Engineer: The target is a TIGR02444 family protein from a Pseudomonadota bacterium.

Target sequence: MNELPAHPFWGWSLEIYGRPGVEETLLDLQDRLGLDVNLLLFACWTGATGRGRLAGGEWTRLIDGTADWRANVVEPLRAIRRHLKDLGDKPGATALYETIKALELEAEHAAQLAIACMATDIGESDVAAAIQIADASANLEGCIAAAGLSLSDGDRALLISLARGCCGCPQA

Starting nanobody, numbered sequentially along the chain: QVQLQESGGGLVQPGGSLRLSCAASGDILDIWFMGWYRQSPGKQRELVATILFTGSKYHVYSVKGRFTISRENAKNAWYLQMNSLKPEDTGVYYCHAFLDERGNSWGQGTQVTVSS

Nothing here has been measured, and the structures and changes in binding are all computed predictions.

Engineer: The first candidate is F53->V in CDR2, where the phenylalanine lies against target K101, A102 and L105. What happens?

Analyst: Predicted binding is greatly improved, and this becomes the template. Valine only grazes those residues, but binder L52 now reaches target W10, and binder T54 reaches target L105 and E106. The bulky ring may have been keeping its neighbors from settling against the target.

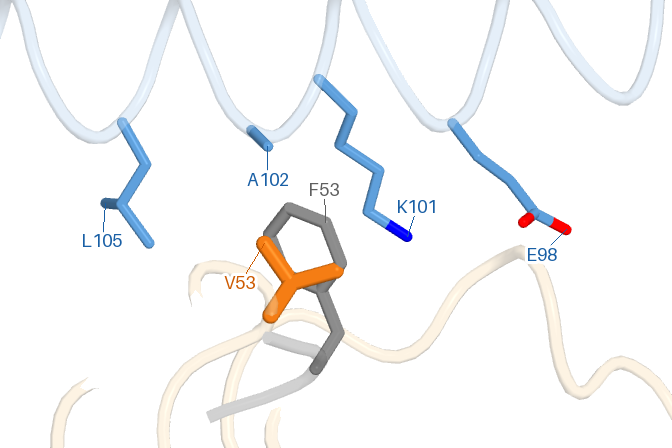
F53->V beside target E98, K101, A102 and L105, with the old side chain gray, the new one orange and target residues blue. Dashes in these pictures mark polar contacts in a single prediction; the text goes by what most predictions agree on, which may be fewer bonds.

Engineer: What about L29->A in CDR1? The leucine rests on target T94 and E98, and its backbone hydrogen-bonds to target K101.

Analyst: Computed binding goes down, so L29 stays. Alanine keeps the backbone bond but loses the contacts with T94 and E98. A methyl group is probably too short to cover that stretch of helix.

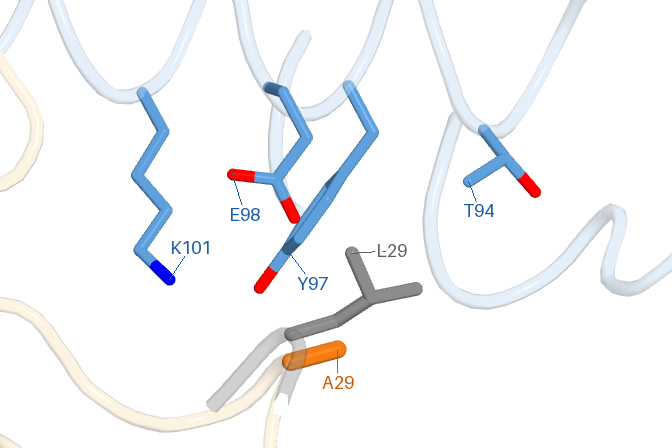
L29->A with target T94, Y97, E98 and K101.

Engineer: Next is I28->V + I31->M, both in CDR1. I28 has no lasting contact with the target, while the backbone of I31 hydrogen-bonds to target K101.

Analyst: The pair is predicted to bind better and is carried forward. V28 makes no lasting contact either, and M31 keeps the backbone bond. The gains lie elsewhere: binder V53 meets target L105, binder F98 meets target G18, and binder D100 hydrogen-bonds to target Y97. The loop may sit differently, but neither mutation can be credited alone.

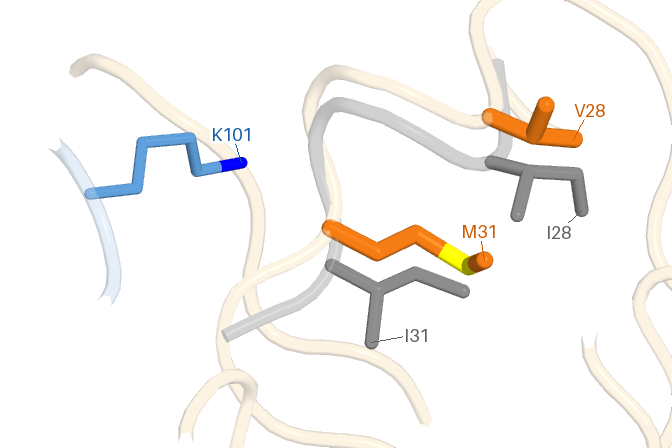
I28->V + I31->M with target K101.

Engineer: And V53->F on this template? The valine now sits against target K101 and L105.

Analyst: The calculation strongly disfavors it, and valine remains. Phenylalanine adds a contact with target A102, but binder L52 loses target W10, and binder T54 loses target L105 and E106. This mirrors the first candidate and supports the idea that a large residue here gains contact at its neighbors' expense.

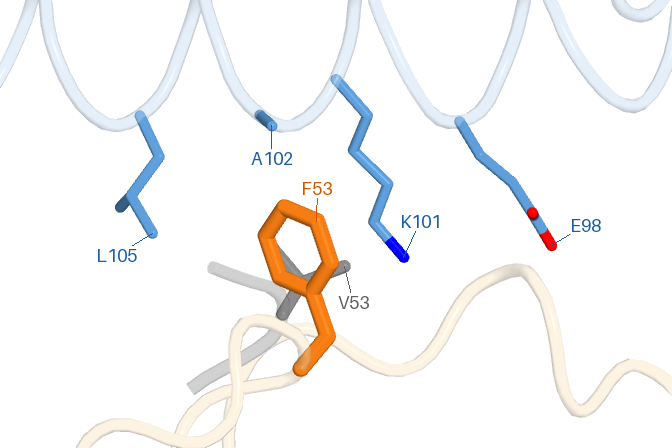
V53->F with target E98, K101, A102 and L105.

Engineer: F33 in CDR1 touches target L14 and L105. How does F33->V fare?

Analyst: It is predicted to bind much worse, so the template keeps F33. Valine holds neither leucine, and binder V53 also loses target L105. The ring seems to bridge a hydrophobic patch that a short side chain cannot span.

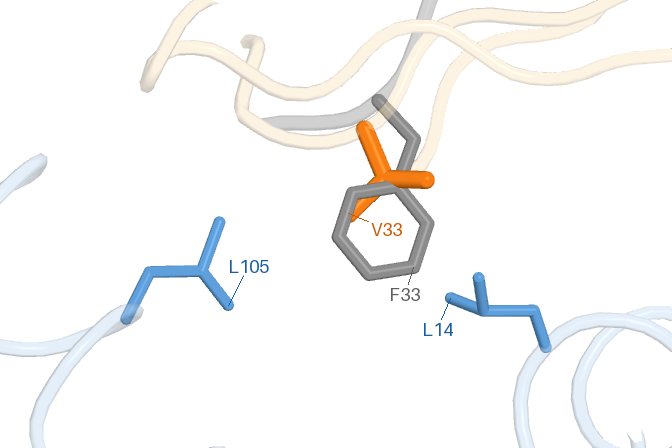
F33->V with target L14 and L105.

Engineer: Take L52->P + Y58->S in CDR2. L52 contacts target W10, L14 and L105. Y58 lies along target G11, L14 and E15 and hydrogen-bonds to E15.

Analyst: Computed binding drops sharply, and both are discarded. Proline retains only L105, while serine touches target E3 instead of the tyrosine's partners. Lost hydrophobic coverage is a likely cause, and proline may also strain the loop, but the two mutations' shares cannot be separated.

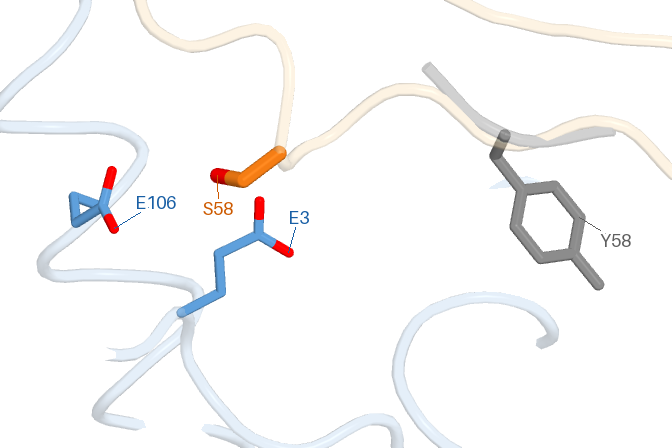
Y58->S with target E3 and E106, the old binder overlaid on the new pose.

Engineer: What does D30->E + R102->G do? D30 in CDR1 forms a salt bridge with target K85. R102 in CDR3 leans on target L27, hydrogen-bonds to its backbone and pairs with target D31.

Analyst: Together they are predicted to boost binding, giving a new template. E30 keeps the salt bridge and also lies against K85, while G102 only brushes target E23 and L27. Framework Q44 picks up target Q171 and A172. The longer acid may fit the lysine better, or glycine may relax CDR3 enough to offset the arginine's lost contacts.

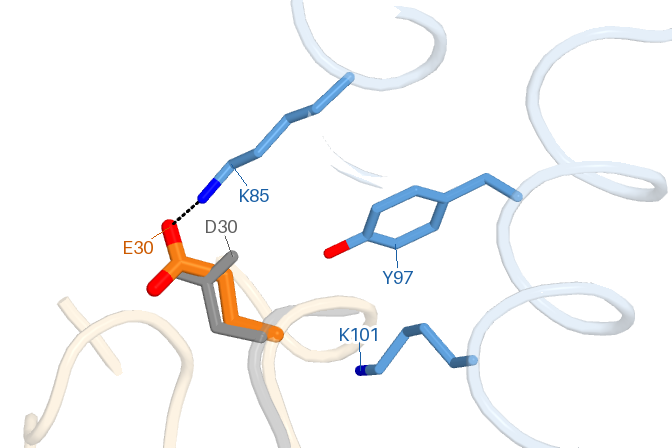
D30->E with target K85, Y97 and K101.

Engineer: Then Y58->N + N104->D? Y58 still covers target G11, L14 and E15, and N104 in CDR3 hydrogen-bonds to target E23.

Analyst: Predicted binding is greatly reduced, and the template stands. N58 makes only faint contact with G11 and L14, D104 loses E23, and binder V60 loses target E15. Either mutation could be responsible, since one removes a broad ring and the other replaces a hydrogen-bond donor with an acid that E23 would likely repel.

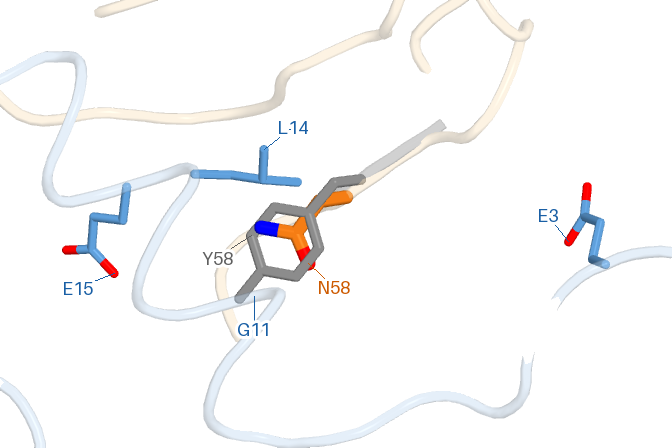
Y58->N with target E3, G11, L14 and E15.

Engineer: Consider L29->F + K57->R. L29 has its contacts with target T94, E98 and K101, and K57 in CDR2 just grazes target E3.

Analyst: This candidate is strongly disfavored by the calculation and is set aside. Both new residues keep the old contacts, though binder Q44 loses target Q171 and A172. The contacts do little to explain so large a drop.

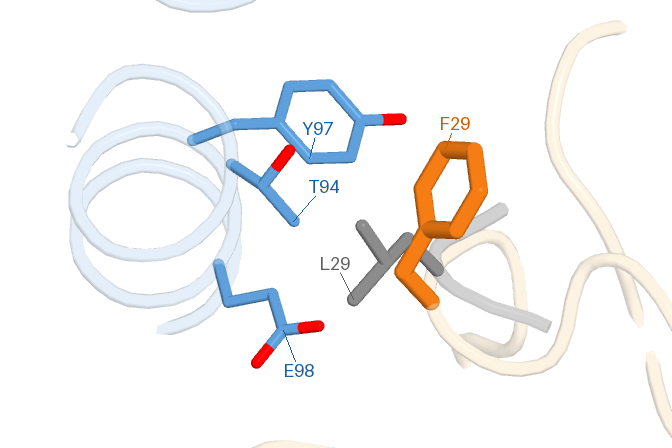
L29->F with target T94, Y97 and E98.

Engineer: How about V53->T + K57->R? V53 rests on target K101 and L105, and K57 is at the fringe near target E3.

Analyst: It is predicted to bind far worse, so neither is kept. T53 trades the valine's packing for a hydrogen bond to the backbone of target E98, and R57 forms backbone hydrogen bonds with target N2 and L4. A hydroxyl may suit the surface around L105 poorly. However, K57->R appears in both this candidate and the previous one, so it could be the cause.

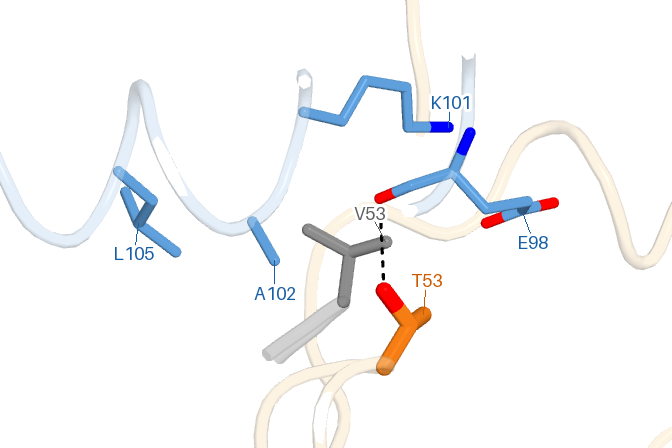
V53->T with target E98, K101, A102 and L105.

Engineer: G102 only skims target E23 and L27. What comes of G102->A?

Analyst: Predicted binding is reduced, and glycine stays. Alanine finds no stable partner, and binder D100 gains a salt bridge to target R81 while losing the one to K85. That rearrangement suggests position 102 acts through the shape of CDR3.

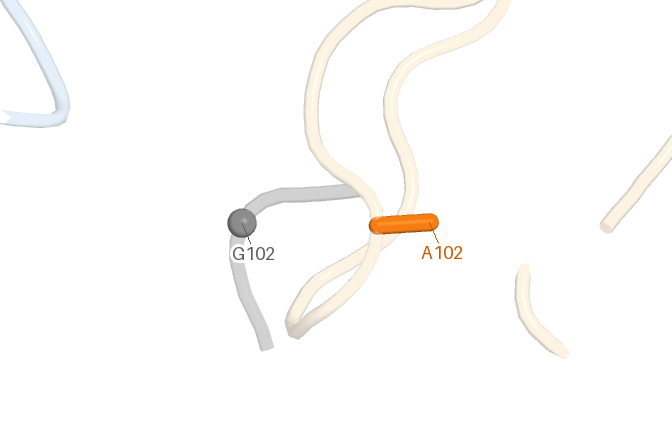
G102->A, with the old binder overlaid on the new pose and no target residue near enough to draw.

Engineer: What if the mutation is F33->D, at the ring that spans target L14 and L105?

Analyst: Computed binding falls steeply, leaving the template as it is. Aspartate hardly reaches L14 and loses L105, although binder W32 picks up the latter. As with valine, the hydrophobic bridge is gone, and a charge beside leucines probably adds a cost of its own.

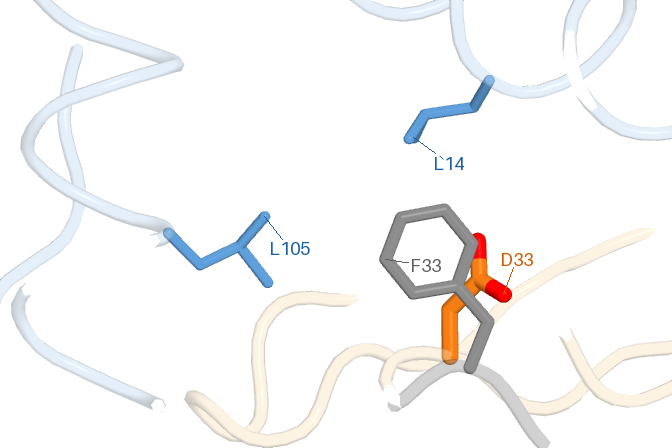
F33->D with target L14 and L105.

Engineer: Now T54->L + E101->R. T54 in CDR2 touches target A102, L105 and E106, and E101 in CDR3 forms salt bridges with target R81 and R82.

Analyst: The combination is predicted to diminish binding greatly and is not adopted. The nanobody shifts on the target. L54 contacts target A102 and L103, R101 merely brushes target E23, and binder E30 loses its salt bridge to target K85. Placing an arginine opposite arginines is a plausible cause, though the larger leucine may also push the binder out of place.

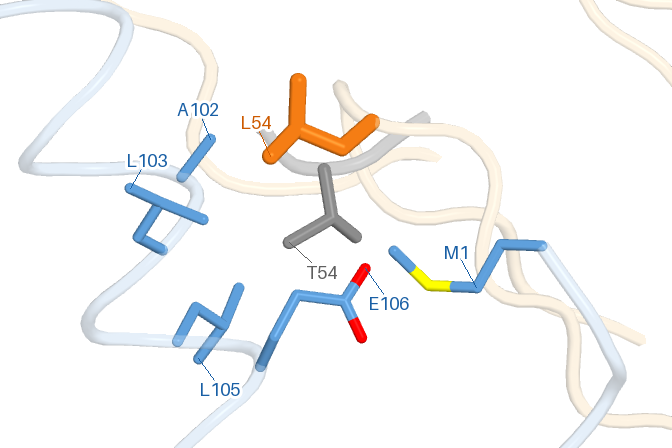
T54->L with target M1, A102, L103, L105 and E106.

Engineer: H59 in CDR2 has no persistent contact with the target. What is the result of H59->G?

Analyst: Predicted binding is much reduced, so histidine is retained. Glycine makes no lasting contact either, but neighboring Y58 loses its hydrogen bond to target E15, and binder F33 loses target L105. The effect looks indirect, perhaps because glycine loosens the strand that positions Y58.

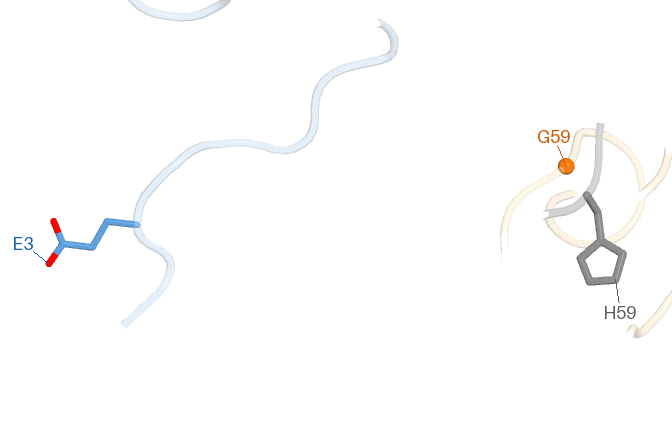
H59->G with target E3.

Engineer: And D100->P in CDR3? The aspartate forms salt bridges with target K85 and K101 and a hydrogen bond with target Y97.

Analyst: The calculation disfavors it by a wide margin, and D100 stays. Proline makes only glancing contact with target E23, L27 and R81, and binder N104 loses its bond to E23. Binder E101 picks up target K85, apparently without making up the loss. Proline removes a well-placed charge and may also bend the loop.

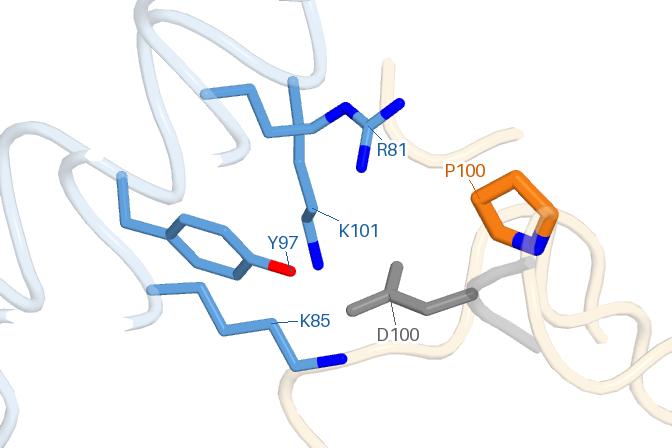
D100->P with target R81, K85, Y97 and K101.

Engineer: F98 in CDR3 sits against target Y17, G18 and E23. How does F98->Y compare?

Analyst: It is predicted to bind much worse, and the template keeps phenylalanine. Tyrosine holds Y17 and E23 and adds a hydrogen bond to E23, but loses G18. Binder Q44 also loses target Q171 and A172. Accommodating the hydroxyl may displace the ring, though the contacts only partly explain the size of the drop.

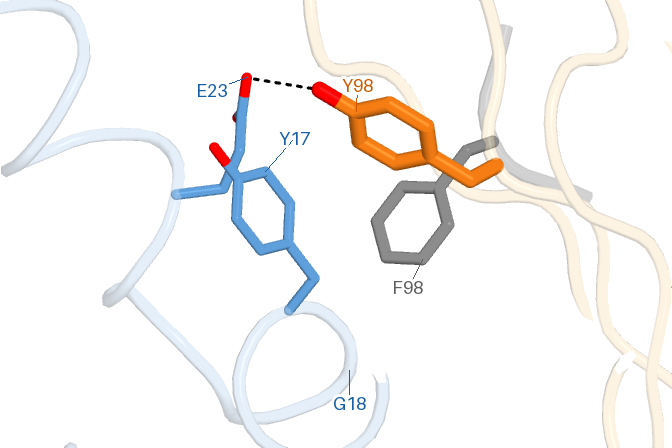
F98->Y with target Y17, G18 and E23.

Engineer: What about G102->P, where the glycine lightly touches target E23 and L27?

Analyst: Computed binding goes down, so glycine remains. Proline has no lasting target contact, and binder Q44 again loses target Q171 and A172. Alanine and proline both restrict the backbone more than glycine does, which suggests the loop benefits from freedom here.

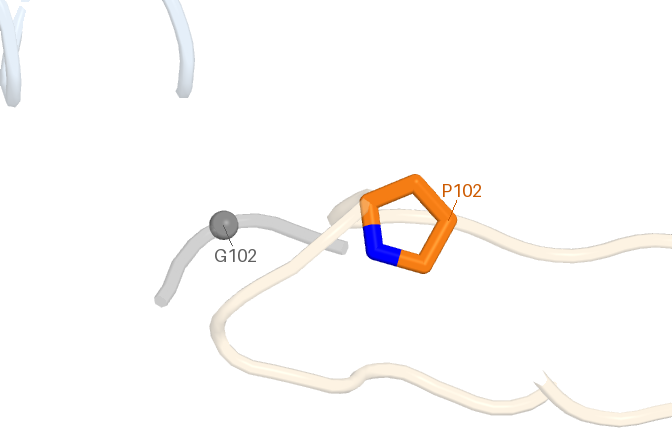
G102->P, with the old binder overlaid on the new pose and no target residue within drawing range.

Engineer: Which design comes out best overall?

Analyst: The template carrying I28->V + D30->E + I31->M + F53->V + R102->G. It is predicted to bind far better than the starting nanobody, and its interface is modelled with confidence.

Final sequence: QVQLQESGGGLVQPGGSLRLSCAASGDVLEMWFMGWYRQSPGKQRELVATILVTGSKYHVYSVKGRFTISRENAKNAWYLQMNSLKPEDTGVYYCHAFLDEGGNSWGQGTQVTVSS

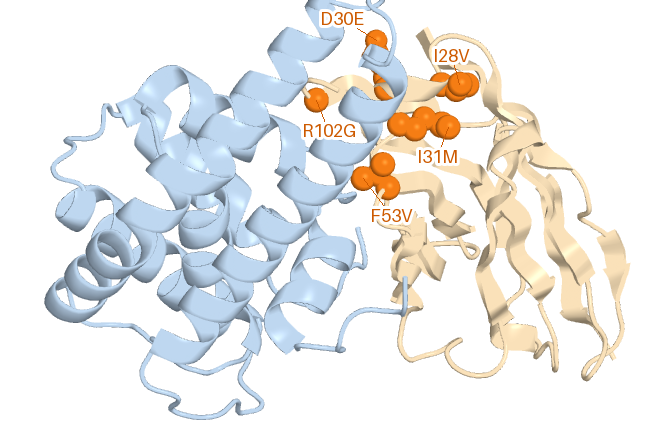
The whole final complex, with the target pale blue, the binder pale orange and side chains that differ from the start as orange spheres.

Engineer: So what does this target want from a binder?

Analyst: The predictions favor hydrophobic coverage of target W10, L14 and L105 by binder F33 and L52, with a small valine at 53 that lets L52 and T54 come close. Around that patch, they favor binder L29 against target T94 and E98, binder Y58 along target G11 to E15, and binder F98 against target Y17, G18 and E23.

They also favor acids facing the target's basic residues: binder E30 at K85, D100 at K85 and K101, and E101 at R81 and R82. Opposite the target's acidic E23, the neutral donor N104 is preferred. The evidence for binder positions 30, 52, 54, 58, 101 and 104 comes from paired mutations, so it is less certain.

On the binder, the calculations argue against phenylalanine at 53, a short or acidic residue at 33, alanine at 29, a hydroxyl on the ring at 98 and proline at 100. They also favor keeping H59 and G102, which make little or no contact themselves but probably shape the parts that do.